The binder covered a patch of strands and flanking loops on a DUF2510 domain-containing protein from Thermomonosporaceae. This surface mixed acidic and basic side chains with amides and a few nonpolar groups. All structures and binding effects described here were computed, not measured.

Target sequence: MDIVEPAVDPDPKGDGPLTQPGWYADPSGGDGHRWWDGTRWTEHVNPPPQQYGTGRPAGPGDGPVLHKTRYGVELYADANSITWDGTTIELAKAEFVGYTVVQNRMRGPLNIGSVHTSTDHHFEIGFFPVNQAPAIAFEETGLRAKTSPSDWQFLVDLSRTYVEPRLIEQYLAAIEAGQTVEVGKVRINRDGFVGGGVSHAWHGIAGVTFEKGGYFVHERGAAKPILRIPQQNQNVMLLPQIFDTLKR

Starting minibinder, 90 residues: MSEEEIAEEVAEKMARVLQKYFGLAADAAARLGAAIVQVIRDYLDDVDLADLADMDDAEIERFLRINKHQFKGVMSPYLKIDKRGRIVLR

Predicted complex (target, then binder):
């Protein structure tokens, strides 16, 4: 979302109760913007505060950097943050990631003819709750072949390196502490998990595989998976490692 | 719940989201919501309507945004996809 869209000023004297979620001029002053969640001003600021020793540009020798303009919009990404379409998300603070690959089919009149496909690659990173907290939604259309487009792949590689390990560690620590967490719309604790409204214990679970559009939970000795989890669910890519850790 | 009951529930969720997030008038949103469900039933064999019935409005909005090119044909009287990939009123 562009910082200046929408044009409605959430007047400092009002809390903006009727204004849609988004970035607006910070009511505390200054040149920055603050996220309004639809009901209140949040702690999220844009640009984020600088941290000592982890300045915004990673710089040469600090790891990979992506910096370009796409359709007049800045795309910047390094080990510390991703900026897209006027929003910056710090990798160390992000609460979710999501990536979905969609094979599009072009057809003639319904039910007729060959299909020309394009492949859309979606990358998302941000904070819960969805659509009420800041997030980036980035998209890149790739070749029909299996090769991932380079900008999307760069962002996925950053997530796998700097975000997903932290999220997995945090979820596993919470579970070890006796909490029930929700990952990919699956509720998980020490004793088992709930998906699709059905409880399962850990014993007998073979693991989680990724297959056509989703993640599938398998039971030892069963021919069919016991649970399908949609690819688009936030954090769903974390499930294989979480399950592998807990199924013991 | 029957397959038709699930389809009707999803069409109603679609219509609500189309109004809320994309600004369609109620009658257009209802027509497009039903058309989207029909595209899913006819063409998207990796999409389960029961999963969509369990989604909240934000999740349905994301589903539409992620799969927008699958729905381009039925959307075109009402919506367009701009250069940056956003779904906007026509």
């Amino acid at each position: 979302m562009d910082i200046v869209e929408p044009a409605v000023d959430p007047d400092p004297k009002g809390d903006g109760p009727l204004t849609q979620p988004g970035w607006y001029a910070d009511p505390s002053g200054g040149d920055g913007h603050r996220w309004w969640d639809g009901t209140r001003w949040t702690e999220h600021v844009n640009p984020p505060p600088q941290q000592y020793g982890t300045g915004r540009p990673a710089g040469p020798g600090d790891g990979p950097v992506l910096h370009k303009t796409r359709y007049g919009v800045e795309l910047y990404a390094d080990a510390n943050s991703i900026t897209w379409d006027g929003t910056t998300i710090e990798l160390a603070k992000a609460e979710f990631v999501g990536y979905t690959v969609v094979q599009n089919r072009m057809r003639g009149p319904l039910n007729i003819g060959s299909v020309h496909t394009s492949t859309d690659h979606h990358f998302e990173i941000g904070f819960f709750p969805v659509n009420q907290a800041p997030a980036i939604a980035f998209e890149e259309t790739g070749l029909r072949a299996k090769t991932s487009p380079s900008d999307w792949q760069f962002l996925v590689d950053l997530s796998r390196t700097y975000v997903e390990p932290r999220l997995i560690e945090q979820y596993l620590a919470a579970i070890e502490a006796g909490q029930t967490v929700e990952v990919g719309k699956v509720r998980i604790n020490r004793d088992g998990f709930v998906g699709g409204g059905v409880s399962h214990a850990w014993h007998g679970i073979a693991g989680v595989t990724f297959e056509k559009g989703g993640y599938f939970v398998h039971e030892r000795g069963a021919a069919k998976p016991i649970l399908r989890i949609p690819q688009q669910n936030q954090n769903v890519m974390l499930l294989p490692q979480i399950f592998d850790t807990l199924k013991r | 719940m029957s397959e038709e009951e699930i389809a009707e529930e999803v069409a109603e969720k679609m219509a609500r989201v189309l109004q809320k997030y994309f600004g369609l008038a109620a009658d257009a949103a209802a027509r497009l919501g039903a058309a989207i469900v029909q595209v899913i039933r006819d063409y998207l064999d990796d999409v389960d309507l029961a999963d969509l019935a369990d989604m909240d409005d934000a999740e349905i909005e994301r589903f539409l945004r992620i799969n927008k090119h699958q729905f381009k044909g039925v959307m075109s009287p009402y919506l367009k996809i701009d250069k940056r990939g956003r779904i906007v009123l026509r």

The binder's fourth helix supplied most of the starting interface, running past target residues T100, H122, E124 and K185. Its second and third helices reached target R107 and R228, and a late loop lay against target Y71. Each variant was built on, and compared with, the best design so far, called the template. All mutations were in the binder.

G85→Q, in the binder's second strand, left predicted binding unchanged. Glycine had only grazed target E139, whereas glutamine rested against both E139 and Y71. The added contact brought no evident benefit, and the template kept glycine.

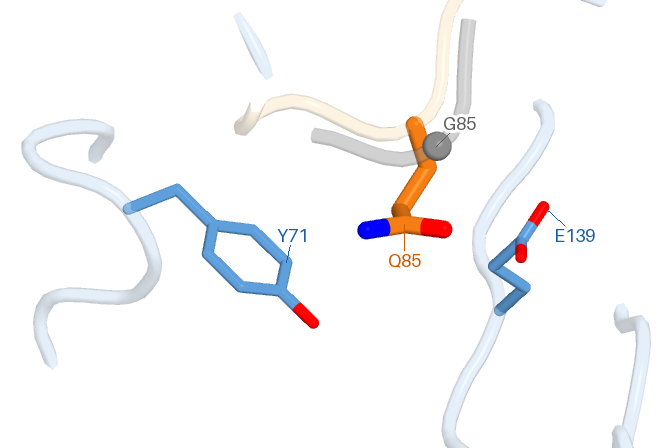
G85→Q beside target Y71 and E139, with the old side chain gray, the new one orange and target residues blue. These views use one predicted model apiece and draw its polar contacts as dashes; the text goes by what most predictions agree on, which may be fewer bonds.

With K83→R, in the adjoining loop, computed binding stayed about level. Both side chains were long and positively charged, and neither did more than brush target Y71. Lysine was retained.

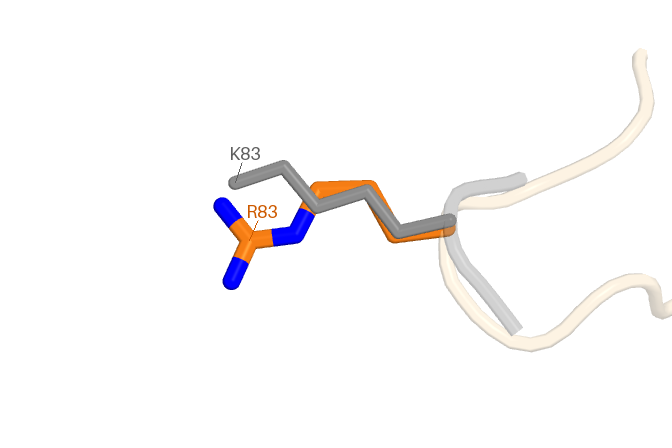
K83→R, with no target residue close enough to be drawn.

A58→Y, in the fourth helix, was predicted to improve binding. Tyrosine met the same target residues as alanine, V130 and N131, but its broad ring probably covered that loop more fully than a methyl group could. The gain came even though binder E61 lost its hydrogen bond to target N131 and binder R65 lost its salt bridge with target E124. This variant became the template.

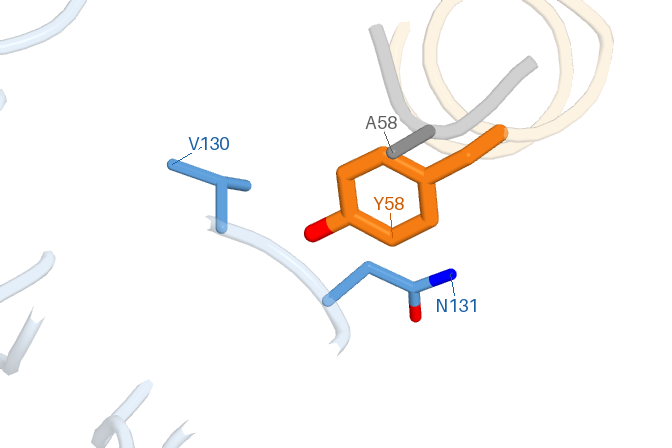
A58→Y beside target V130 and N131.

R65→Q, further along that helix, came out behind in the prediction. Either side chain made only glancing contact with target H122, so direct contacts explained little, although binder R62 and Q70 lost some packing as other contacts formed. Arginine's positive charge may have mattered near the target's acidic E124 and E139, even without a steady salt bridge. The mutation was dropped.

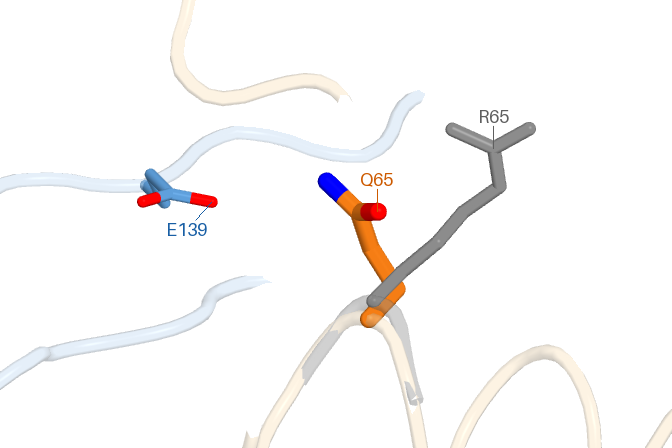
R65→Q near target E139.

When F22→Y was paired with R65→Q, computed binding went down. Position 22, in the first helix, had no lasting contact with the target in either form, and Q65 again just skimmed target H122. The result resembled R65→Q alone and revealed little about the tyrosine. Neither mutation was kept.

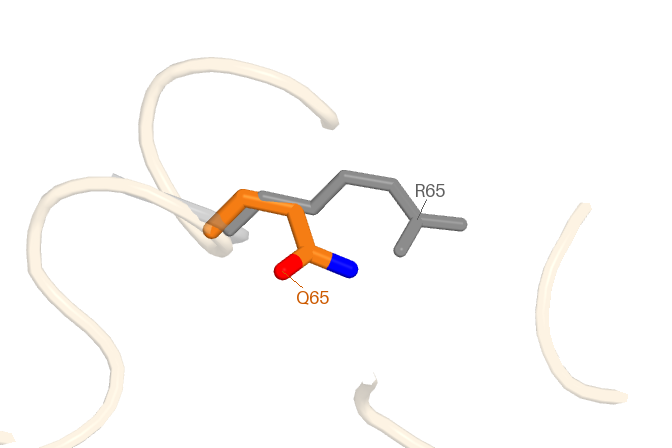
R65→Q, with no target residue near enough to be shown.

Together, F63→Q and K83→L were expected to reduce affinity sharply. In the template, F63 of the fourth helix had only lightly touched target Q232, as K83 had target Y71. The variant could not be placed reliably on the target, so its contacts were unknown. Losing an aromatic ring might have unsettled the binder's own packing, but the two effects could not be separated, and the template stood.

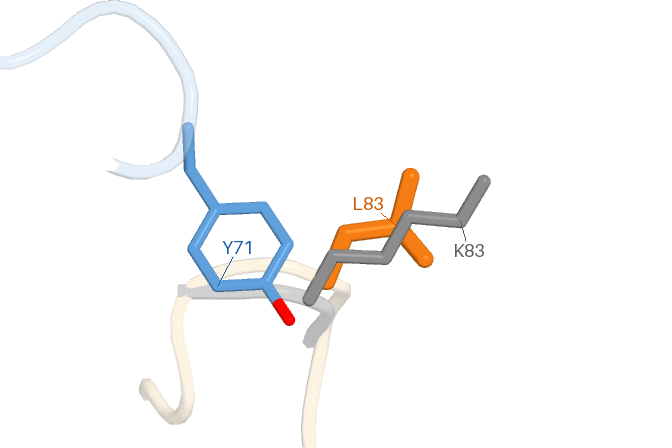
K83→L near target Y71, with the variant laid onto the template's pose.

Y43→F with E59→D came out ahead in the prediction. In the second helix, phenylalanine lay against target R107 as tyrosine had, needing no hydroxyl to do so. In the fourth helix, the shorter aspartate preserved the salt bridge with target K185 and added a backbone hydrogen bond to target Q232. Binder Y58 also gained a hydrogen bond to target Q234. A closer fit along these loops was a plausible cause, but neither mutation could be credited alone. Both entered the template.

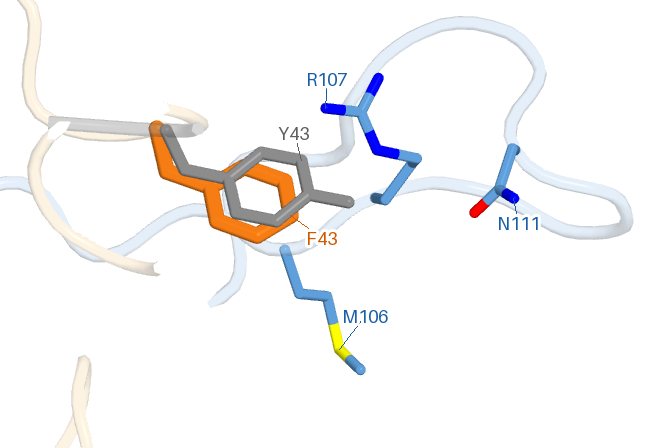
Y43→F beside target M106, R107 and N111.

Predicted binding was unchanged by E61→A. This fourth-helix glutamate no longer had a steady partner on the target, and alanine found none, so the charge appeared dispensable. Small gains and losses elsewhere did not shift the outcome, and E61 stayed.

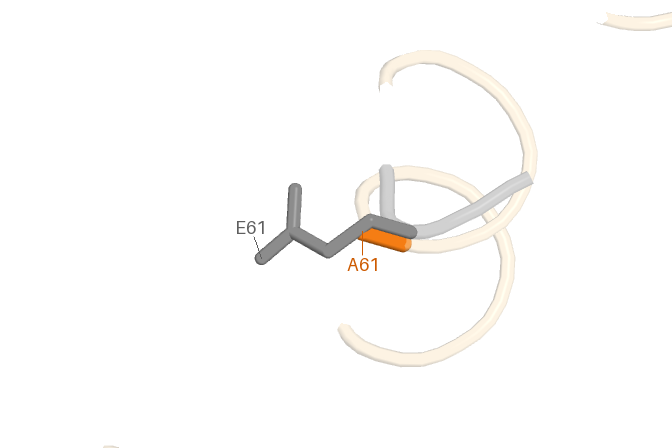
E61→A, with no target residue within drawing range.

D46→E, in the loop after the second helix, made no appreciable difference to computed binding. The longer acid still leaned on target K212 and also reached G213, but the backbone hydrogen bond to target R228 disappeared. Binder D48 formed a salt bridge with R228 instead, perhaps compensating. The template kept aspartate.

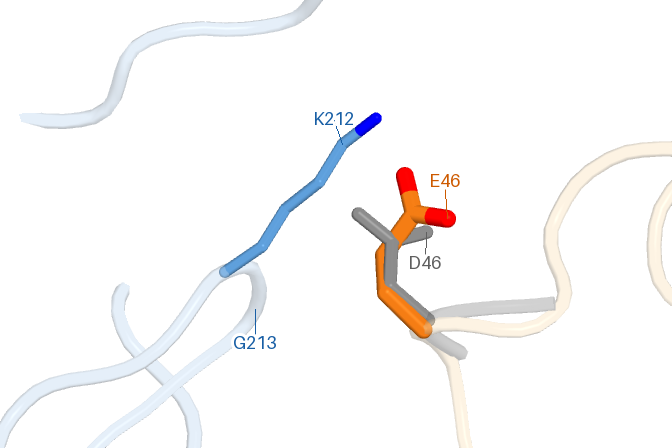
D46→E beside target K212 and G213.

D59→W combined with F63→S was predicted to impair binding severely. D59 had paired with target K185 and hydrogen-bonded to Q232, while F63 had by now settled against Q232. No dependable binding arrangement emerged for the variant. A bulky, neutral tryptophan could not replace the salt bridge, and serine offered little packing surface, so either might have contributed. Both were discarded.

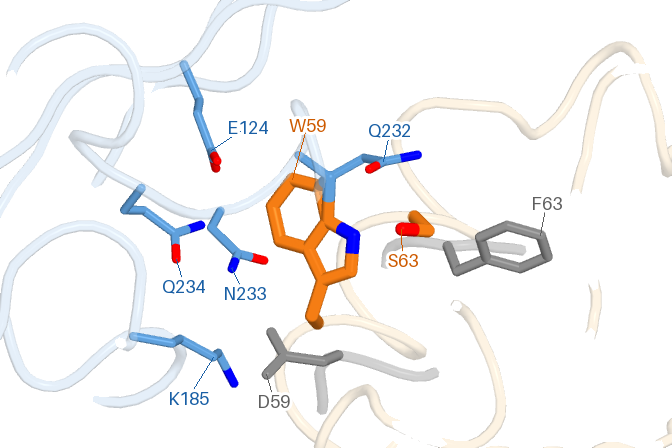
D59→W and F63→S among target E124, K185, Q232, N233 and Q234.

For R65→Q with N67→Y, computed binding fell steeply. N67, in the fourth helix, had sat against target V102, and R65 had grazed target H122. The variant's position on the target was too uncertain to interpret. R65→Q alone had cost less on an earlier template, which suggested that tyrosine added crowding near V102, though N67→Y was never tested alone. The pair was not adopted.

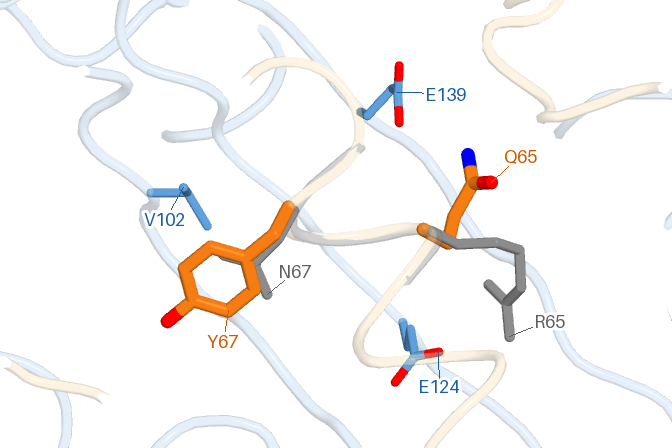
N67→Y and R65→Q near target V102, E124 and E139, with the variant laid onto the template's pose.

F63→Y was expected to reduce affinity. Phenylalanine had packed against target Q232, but tyrosine scarcely reached it. Binder D45 also lost its salt bridge with target K212, and binder Q70 its hydrogen bond to the backbone of target R105. The added hydroxyl may have fitted poorly and shifted the binder, consistent with a site that preferred a plain nonpolar ring. F63 remained.

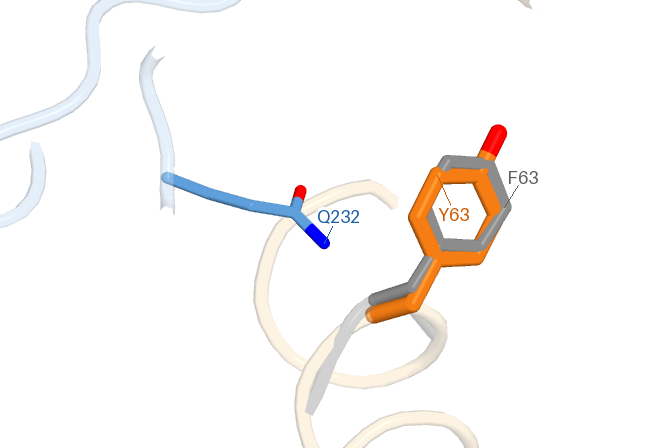
F63→Y beside target Q232.

F43→L came out roughly even in the prediction. Leucine maintained the contact with target R107 and added one with M106, while binder Y58 lost its hydrogen bond to target Q234. Nonpolar bulk, aromatic or not, seemed sufficient against the arginine's long side chain. The template kept phenylalanine.

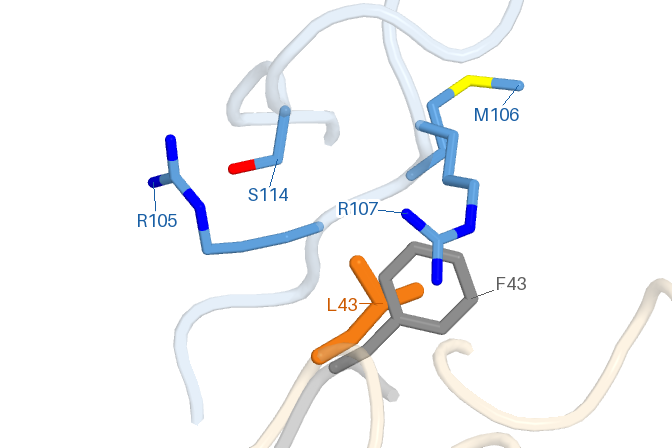
F43→L beside target R105, M106, R107 and S114.

Predicted binding was reduced by R65→Q together with G85→Q. Q85 again lay against target Y71 and E139, while Q65 only brushed H122 and E139. Among other shifts, binder F63 lost its packing on target Q232. Since G85→Q alone had been neutral earlier, losing arginine was the likelier cause. Neither mutation was carried forward.

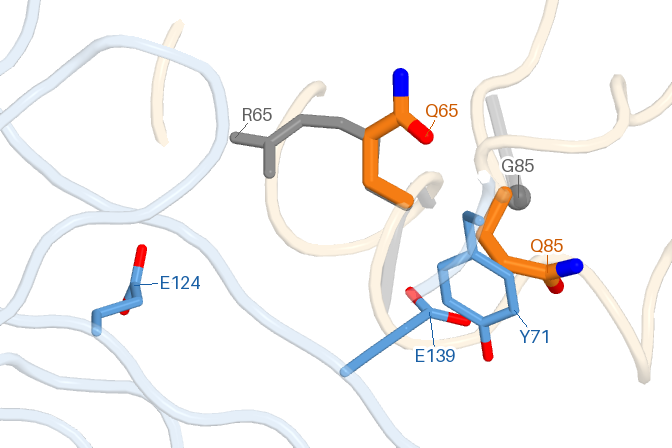
G85→Q and R65→Q near target Y71, E124 and E139.

D42→W with D59→T came out far behind in the prediction. Position 42, in the second helix, traded a faint contact with target R107 for an equally faint one with N111. Threonine at 59 lost both the salt bridge with target K185 and the backbone hydrogen bond to Q232. Those losses offered the clearest explanation, although the tryptophan's share was unknown. The template was left as it was.

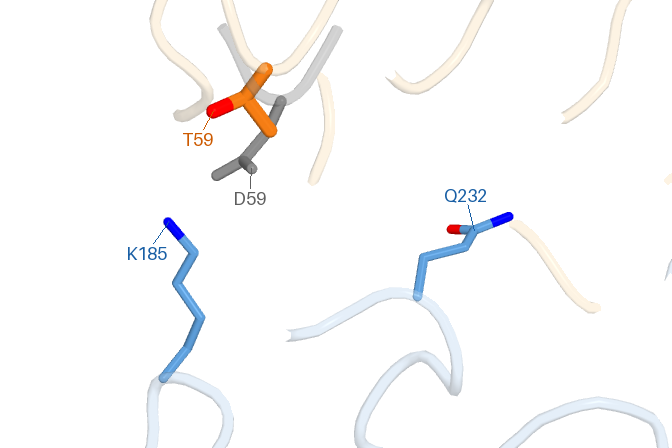
D59→T near target K185 and Q232.

R65→E was predicted to impair binding greatly. Arginine had made only slight contact with target H122, yet with glutamate no trustworthy complex was obtained. Repulsion from target E124 and E139 would fit the pattern at this position, where positive charge fared best, a neutral amide worse and an acid much worse. Arginine was kept.

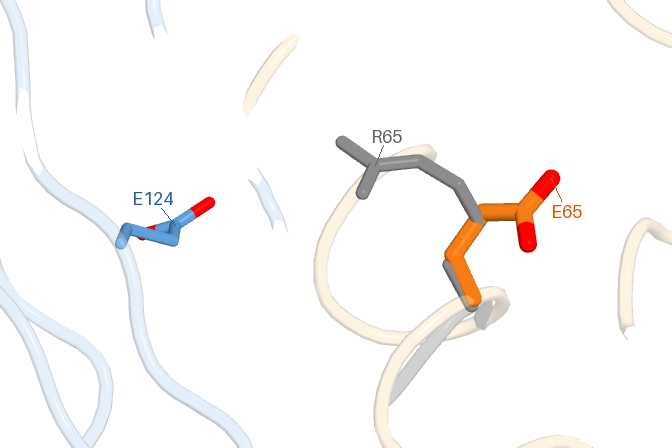
R65→E near target E124, with the variant laid onto the template's pose.

The best design overall carried Y43→F, A58→Y and E59→D. Its predicted binding was better than that of the starting design, and its interface was modelled with confidence.

Final sequence: MSEEEIAEEVAEKMARVLQKYFGLAADAAARLGAAIVQVIRDFLDDVDLADLADMDDYDIERFLRINKHQFKGVMSPYLKIDKRGRIVLR

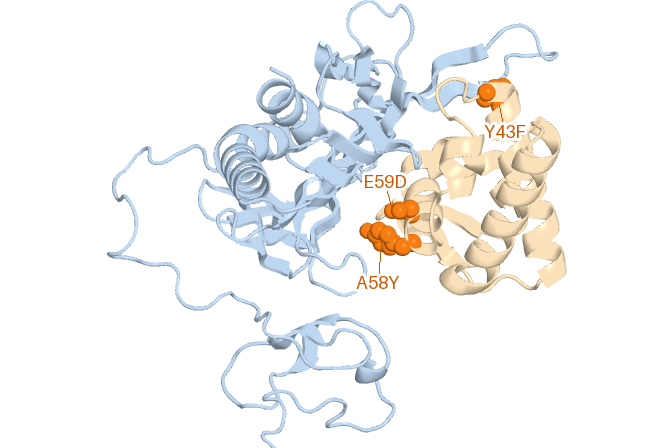
The whole final complex, with the target pale blue, the binder pale orange and the side chains that differ from the start as orange spheres.

For this target, the predictions favored an interface carried by the binder's fourth helix. They preferred tyrosine at 58 against target V130 and N131, an acid at 59 facing K185, phenylalanine at 63 beside Q232, and arginine at 65 near the acidic patch. At 43, either phenylalanine or leucine served against target R107.

Other contacts persisted without being tested by mutation. Binder R62, K68 and R84 paired with target E124, E139 and D85, respectively, and binder D51 with target R228. Binder I66 packed against target T100 and H122, and binder H69 hydrogen-bonded to target D120.

The conservative swaps at 46 and 83, alanine at 61 and glutamine at 85 offered no predicted gain. The predictions argued against neutralizing or reversing the charge at 65 and against polar replacements at 63. On the weaker evidence of paired mutations, they also disfavored removing the acid at 59 or placing a bulky ring at 67.